User: An aspartate sits in a loop just past a helix in my target, a heavy-metal-associated domain-containing protein from Massilia. How should a nanobody meet it and the neighbouring strands?

Target: MIHQNLQLAGVLDAAGVAKITKALRAIDGVAEAVASDGASRVGIVYDSDSTSAQEIAAVLERAGYPLHDKPKSGGGCCGACGGSGH

Starting nanobody: QVQLVESGGGSAQPGGSLRLSCAVSGSLAGIVFIGWFRQAPGKQRELVARIIRRKNRINYADSVKGRFTISRDNGWNTVYLQSNSLKPEDSAVYYCNVVMLSYGTLRAYEYWGQGTQVTVSS

Backbone model:
């Protein structure tokens, strides 16, 4: 099991807390998700054998609350940025 | 804030059984999962079994599936590990473990018992 605090791009209201905790808890490999009104962070405990950080990020984006630092986001990359394109 | 006390360890013959108990005291709000890990000399601590509270789901290590059964009382005050068909490879210190997630601070807290020795003769 992995514990992470995920940094969101935006701040949660009460409706956002309910929406994202419900969506995250529906993921099969997620044991628990906790967030607070007025915060921009989500506490999550999940099984990395059953789900991934990328899947969690995708669920949050679909719910309208994307992570601040998205995996594999290539914003601002140029030819000099070279081969770490994961 | 949480205390875990294991009991029920001891010696067994191959094919025998032991029932481990973990008494859980303190604040039980925010339990994410509770279960059993084990560590043999010279090896890393490994999962044996856990109950995921929100999902009411049980995970077993492949090495114990069909032989070990985890259960708990309704109040989460006691968690059991029924260990059947014991093998010498099951010899280890068995630890009760709780992971909690604080609602307000989003901090995870991990609690371990002192461990109980299980020894299966060869």
């Amino acid at each position: 099991m992995i514990h992470q605090n995920l940094q969101l791009a935006g701040v949660l209201d009460a409706a956002g807390v309910a929406k994202i905790t419900k969506a995250l808890r529906a993921i099969d490999g997620v044991a628990e998700a906790v967030a607070s009104d007025g915060a921009s962070r989500v506490g999550i405990v999940y099984d990395s054998d059953s789900t991934s950080a990328q899947e969690i990020a995708a669920v949050l984006e679909r719910a309208g609350y994307p992570l601040h630092d998205k995996p594999k986001s290539g914003g601002g990359c140029c030819g000099a940025c070279g081969g770490s394109g994961h | 804030q949480v205390q875990l006390v294991e009991s029920g360890g001891g010696s067994a013959q191959p094919g025998g059984s032991l029932r481990l108990s973990c008494a859980v005291s303190g604040s039980l709000a925010g339990i994410v999962f509770i279960g059993w890990f084990r560590q043999a000399p010279g090896k890393q601590r490994e999962l044996v079994a856990r109950i995921i509270r929100r999902k009411n789901r049980i995970n077993y290590a492949d090495s114990v599936k069909g032989r070990f059964t985890i259960s708990r009382d309704n109040g989460w005050n006691t968690v059991y590990l029924q260990s059947n068909s014991l093998k010498p490879e099951d010899s280890a210190v068995y630890y009760c473990n709780v992971v909690m997630l604080s609602y307000g601070t989003l901090r995870a807290y991990e609690y371990w018992g002192q461990g109980t020795q299980v020894t299966v003769s060869s």

Model: The structures and binding outcomes here are computed estimates, not measurements. Numbering is sequential along each chain, with no antibody scheme. Replacements are always in the binder, and each mutant is compared with the running best.

User: What does Arg57 to Lys do in CDR2?

Model: Arg57 makes a salt bridge and a backbone hydrogen bond with that aspartate, target Asp28. Predicted binding is essentially unchanged, so the start remains the running best. Lysine keeps only the salt bridge, suggesting that the charge matters more.

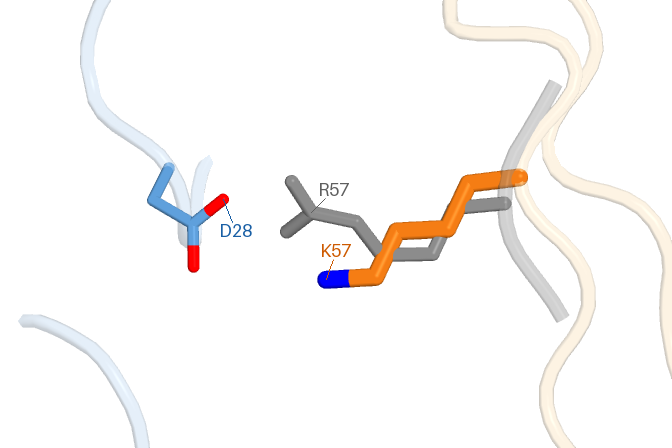
Arg57 to Lys beside target Asp28, with the old side chain gray, the new one orange and the target blue. The close-ups each come from a single predicted structure, whose polar contacts are dashed; some don't hold up in repeat predictions, and the text doesn't count them.

User: And Val32 to Ile, Ser102 to Asn and Tyr103 to Arg?

Model: Val32 rests against target Ala31, Glu32 and Val45; Tyr103 covers target Val34, which Ser102 grazes. The mutant comes out behind in the prediction. It has no reliable placement, so the cause is unclear.

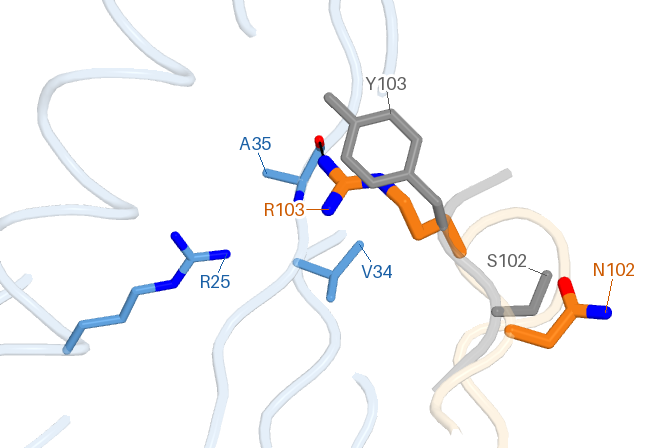
Tyr103 to Arg and Ser102 to Asn, with target Arg25, Val34 and Ala35.

User: What about Arg54 to Asn, Lys55 to Met, Asn59 to Trp and Leu106 to Ile?

Model: Arg54 pairs with target Glu32, Lys55 hydrogen-bonds to the backbone of target Arg25, Ile27 and Val30, and Asn59 has no stable contact. Leu106 lies on target Val34 and Arg41 through Gly43. Predicted binding is reduced. The pose is uncertain, but losing two positively charged anchors may contribute.

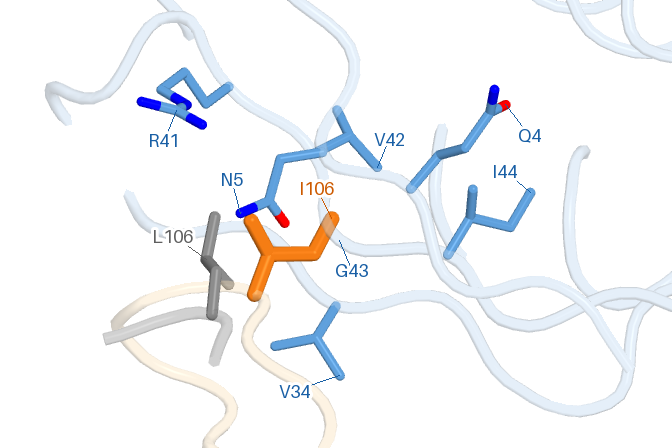
Leu106 to Ile, overlaid on the earlier pose, near target Asn5, Val34 and Gly43.

User: Leu101 to Tyr, Tyr103 to Met and Ala108 to Thr?

Model: In CDR3, the first two meet target Val34, and Ala108 meets target His3. This is a poorer predicted binder. With no dependable pose, crowding by the larger tyrosine is only a guess.

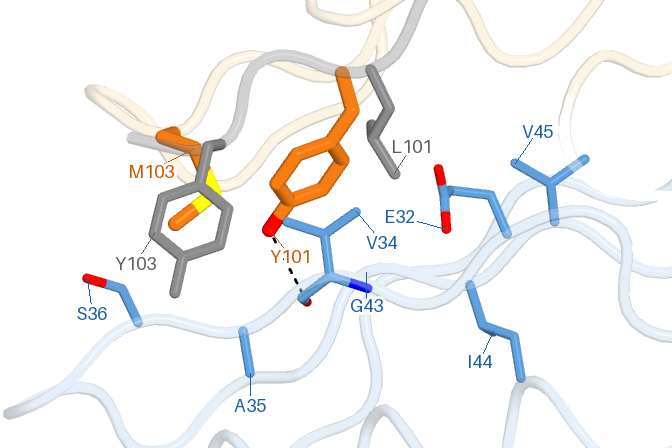
Leu101 to Tyr and Tyr103 to Met, near target Glu32, Val34 and Val45.

User: Arg50 to Phe, Arg57 to Val, Asn59 to Asp and Leu101 to Pro?

Model: Arg50 brushes target Met1, Arg57 holds target Asp28, Asn59 is free and Leu101 touches target Val34. The set is predicted to diminish binding. Its contacts are unresolved, though valine cannot form a salt bridge and proline might distort CDR3.

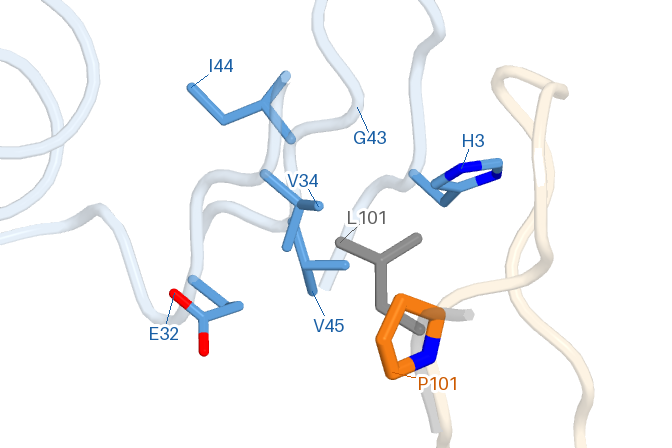
Leu101 to Pro, overlaid on the earlier pose, near target Val34, Gly43 and Ile44.

User: Gly104 to Glu alone?

Model: Gly104 only skims target Ser36. Predicted binding is greatly improved, making this the running best. Glu104 has no lasting contact itself, but binder Leu101 gains target Gly43 and Ile44, and binder Val99 gains target His3, while binder Leu106 loses some contacts. Replacing the flexible glycine may settle CDR3 differently against the strands.

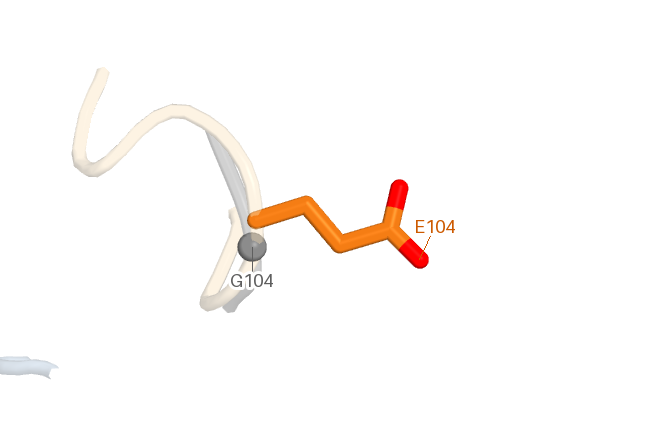
Gly104 to Glu, with no target residue close enough to draw.

User: Ile52 to Phe, Arg54 to Ser, Asn59 to Ser and Tyr103 to Ser?

Model: Ile52 touches target Met1 and Ala31, Arg54 pairs with target Glu32, Asn59 grazes target Met1, and Tyr103 meets target Val34 and Ser36. The mutant comes out far behind in the prediction. Phe52 and Ser103 keep those partners, but Ser54 loses the salt bridge and binder Arg57 releases target Asp28. Binder Arg53 picks up target Glu32, apparently without compensating.

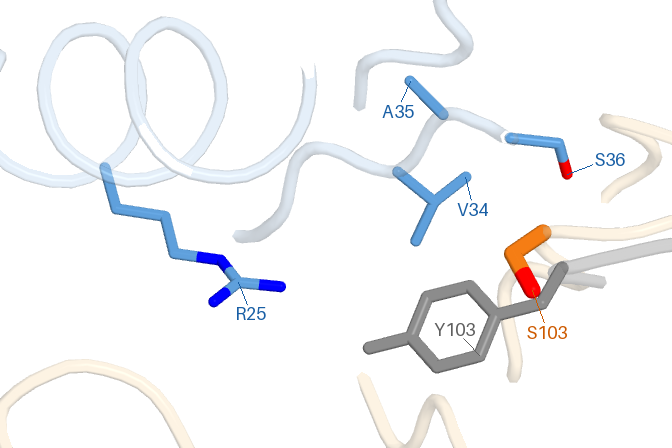
Tyr103 to Ser, with target Arg25, Val34, Ala35 and Ser36.

User: Phe33 to Val, Arg57 to Gln and Leu101 to Phe?

Model: Phe33 lies against target Met1, Arg57 binds target Asp28, and Leu101 spans target Glu32, Val34 and Gly43 through Val45. This is a much poorer predicted binder. Val33 still reaches Met1, but neutral Gln57 loses Asp28, and Phe101 retains only Val34 and Gly43. Either loss could matter.

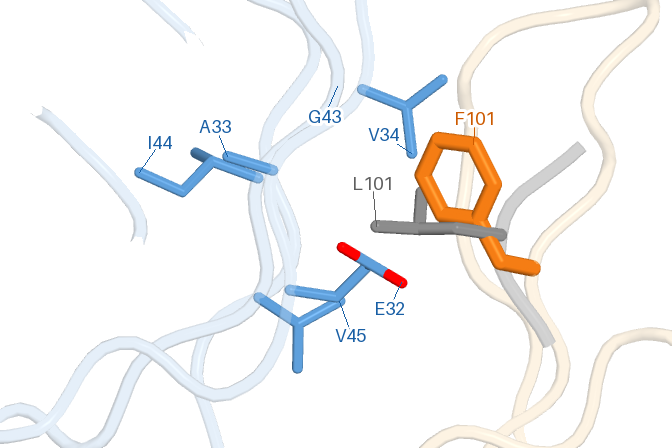
Leu101 to Phe, near target Glu32, Val34, Gly43 and Val45.

User: Ile31 to Val, Arg53 to Val, Arg107 to Glu and Ala108 to Val?

Model: Ile31 and Arg53 have no regular partners, Arg107 brushes target Asn5, and Ala108 touches target His3. Together these are predicted to boost binding, and all are carried forward. Val108 stays on His3, while binder Leu106 regains a backbone hydrogen bond to it and packing on target Val42 and Gly43. A few contacts elsewhere go. CDR3 may sit better, but no single replacement can be credited.

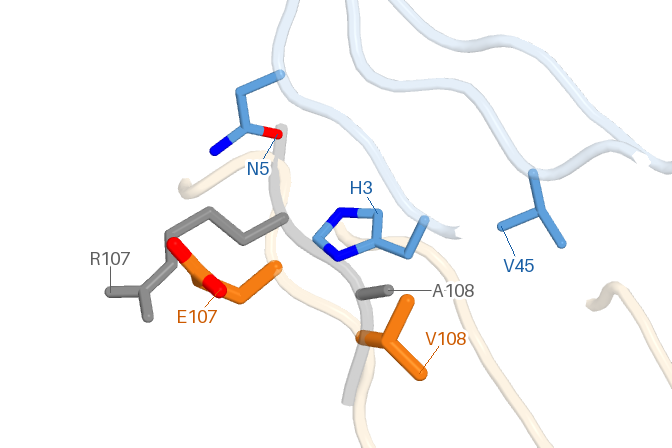
Ala108 to Val and Arg107 to Glu, with target His3, Asn5 and Val45.

User: Val31 to Leu, Phe33 to Tyr and Val108 to Pro?

Model: Val31 grazes target Glu32, Phe33 covers target Met1, Ala31 and Val45, and Val108 meets target His3. Predicted binding is reduced. Tyr33 adds a hydrogen bond to His3, but binder Leu106 trades its backbone bond there for one to target Asn5 and loses target Val42. That shift may outweigh the added bond.

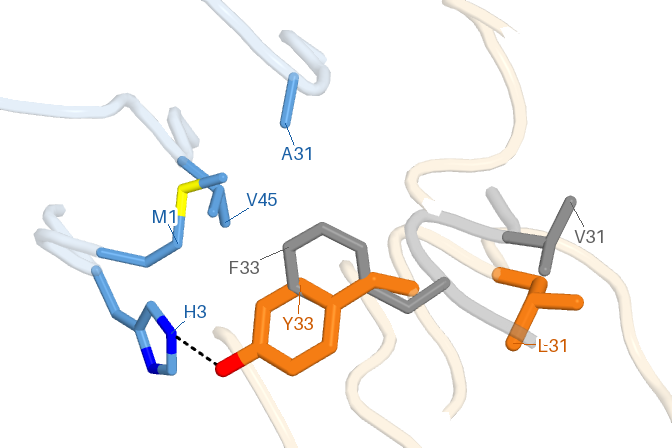
Phe33 to Tyr and Val31 to Leu, with target Met1, His3, Ala31 and Val45.

User: Tyr103 to Pro?

Model: Tyr103 hydrogen-bonds to target Arg25, rests on target Val34 and bonds through its backbone to target Ser36. The prediction is about level, and tyrosine stays. Proline keeps the latter two contacts, so the aromatic ring and the Arg25 bond seem dispensable.

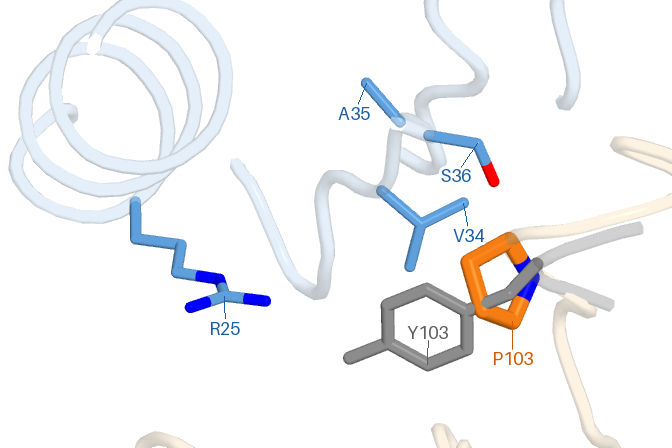
Tyr103 to Pro, with target Arg25, Val34, Ala35 and Ser36.

User: Val99 to Asn, Met100 to Arg and Glu110 to Asn?

Model: None holds a steady target contact. The mutant comes out ahead in the prediction and becomes the running best. The new residues make no steady contact either, though binder Ile52 gains target Met1 and binder Lys55 gains target Asp28. Any effect is presumably indirect.

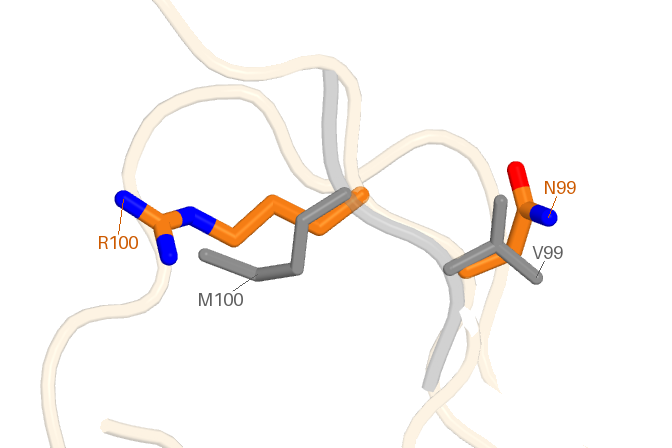
Val99 to Asn and Met100 to Arg, with no target residue close enough to draw.

User: Val32 to Ile, Ile52 to Asp, Arg57 to Ala and Leu101 to Phe?

Model: Val32 touches target Val45, Ile52 target Met1 and Ala31, and Arg57 target Asp28; Leu101 spreads across two target strands. Predicted binding is sharply reduced. No trustworthy pose emerges, but putting a charge on a nonpolar patch and removing a salt bridge are plausible costs.

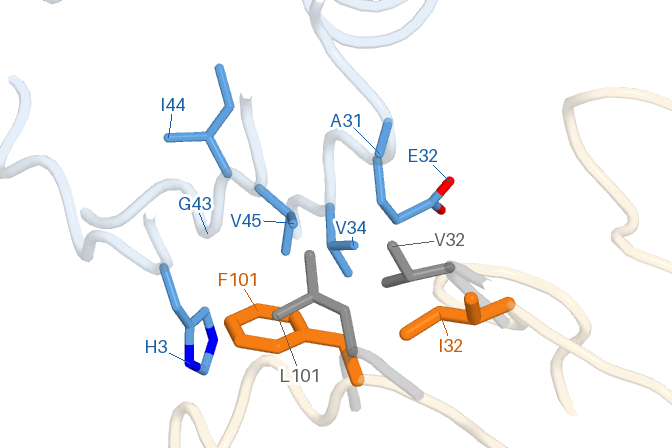
Leu101 to Phe and Val32 to Ile, near target Ala31, Val34 and Val45.

User: Val32 to Phe, Leu106 to Asp and Glu107 to Thr?

Model: Val32 meets target Val45, Leu106 lies along target Asn5 and Arg41 through Gly43, and Glu107 skims target His3 and Asn5. These are predicted to diminish binding greatly. The placement is unreliable; aspartate may be unable to replace leucine's nonpolar packing, or phenylalanine may be too bulky.

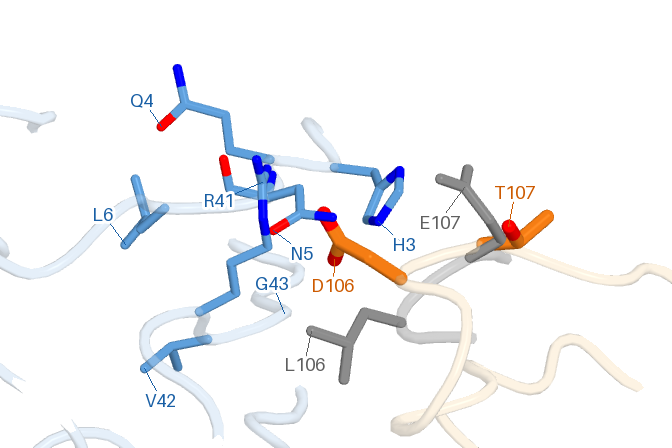
Leu106 to Asp and Glu107 to Thr, overlaid on the earlier pose, near target His3, Asn5 and Arg41.

User: And Tyr103 to Pro on the present running best?

Model: Tyr103 still contacts target Arg25, Val34 and Ser36. Predicted binding is about unchanged, and the replacement is not kept. Proline again gives up only Arg25, which suggests that bond adds little.

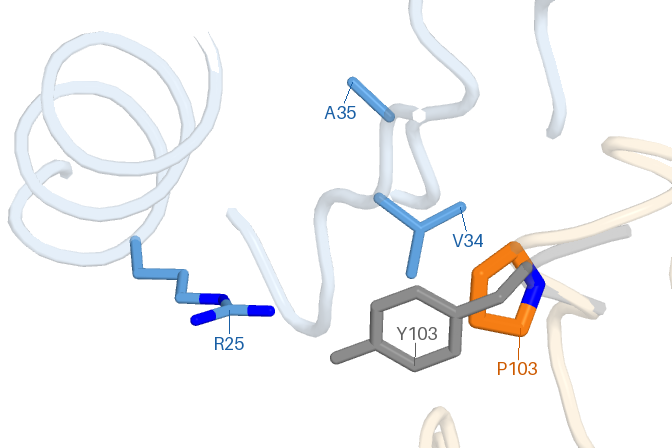
Tyr103 to Pro, with target Arg25, Val34 and Ala35.

User: Arg54 to Tyr, Lys55 to Arg, Ser102 to Phe and Tyr103 to Asn?

Model: Arg54 pairs with target Glu32 despite the like charge of nearby target Arg25. Lys55 bonds to the backbone of target Arg25 and Ile27, and Ser102 and Tyr103 border target Val34. The mutant is a far poorer predicted binder. Arg55 adds bonds to target Ala26 and Asp28, but Tyr54 loses Glu32 and binder Phe33 leaves target Met1. The Glu32 salt bridge may be worth more than those additions.

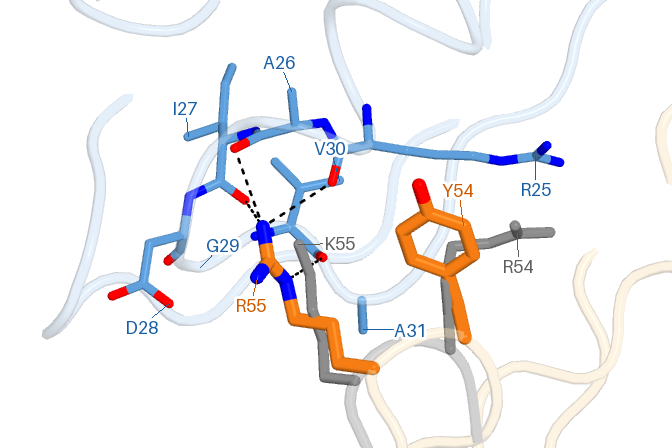
Lys55 to Arg and Arg54 to Tyr, near target Arg25, Ala26, Ile27 and Asp28.

User: Which design is best overall?

Model: The one combining Val31, Val53, Asn99, Arg100, Glu104, Glu107, Val108 and Asn110. It is a far better predicted binder than the start, with a confidently modelled interface.

Its sequence: QVQLVESGGGSAQPGGSLRLSCAVSGSLAGVVFIGWFRQAPGKQRELVARIIVRKNRINYADSVKGRFTISRDNGWNTVYLQSNSLKPEDSAVYYCNVNRLSYETLEVYNYWGQGTQVTVSS

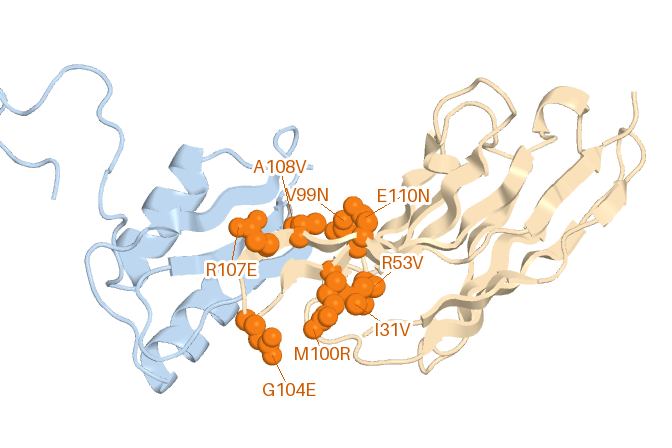
The final complex, target pale blue and binder pale orange, with side chains that differ from the start as orange spheres.

User: So what does this target want?

Model: The predictions favor positive side chains in CDR2: Arg54 for target Glu32, Lys55 for the backbone at the helix end, and arginine or lysine at binder position 57 for target Asp28.

On the strands they favor nonpolar packing: binder Leu101 and Leu106 around target Val34 and Gly43, Val32 on target Val45, Phe33 and Ile52 on target Met1, and Val108 on target His3. Binder position 103 accepts tyrosine or proline, and glutamate is preferred to glycine at 104, even without direct contact.

They argue against neutralizing those CDR2 charges, putting aromatics at binder position 101, or placing aspartate at 52 or 106, although each of those warnings rests on mutants with several replacements.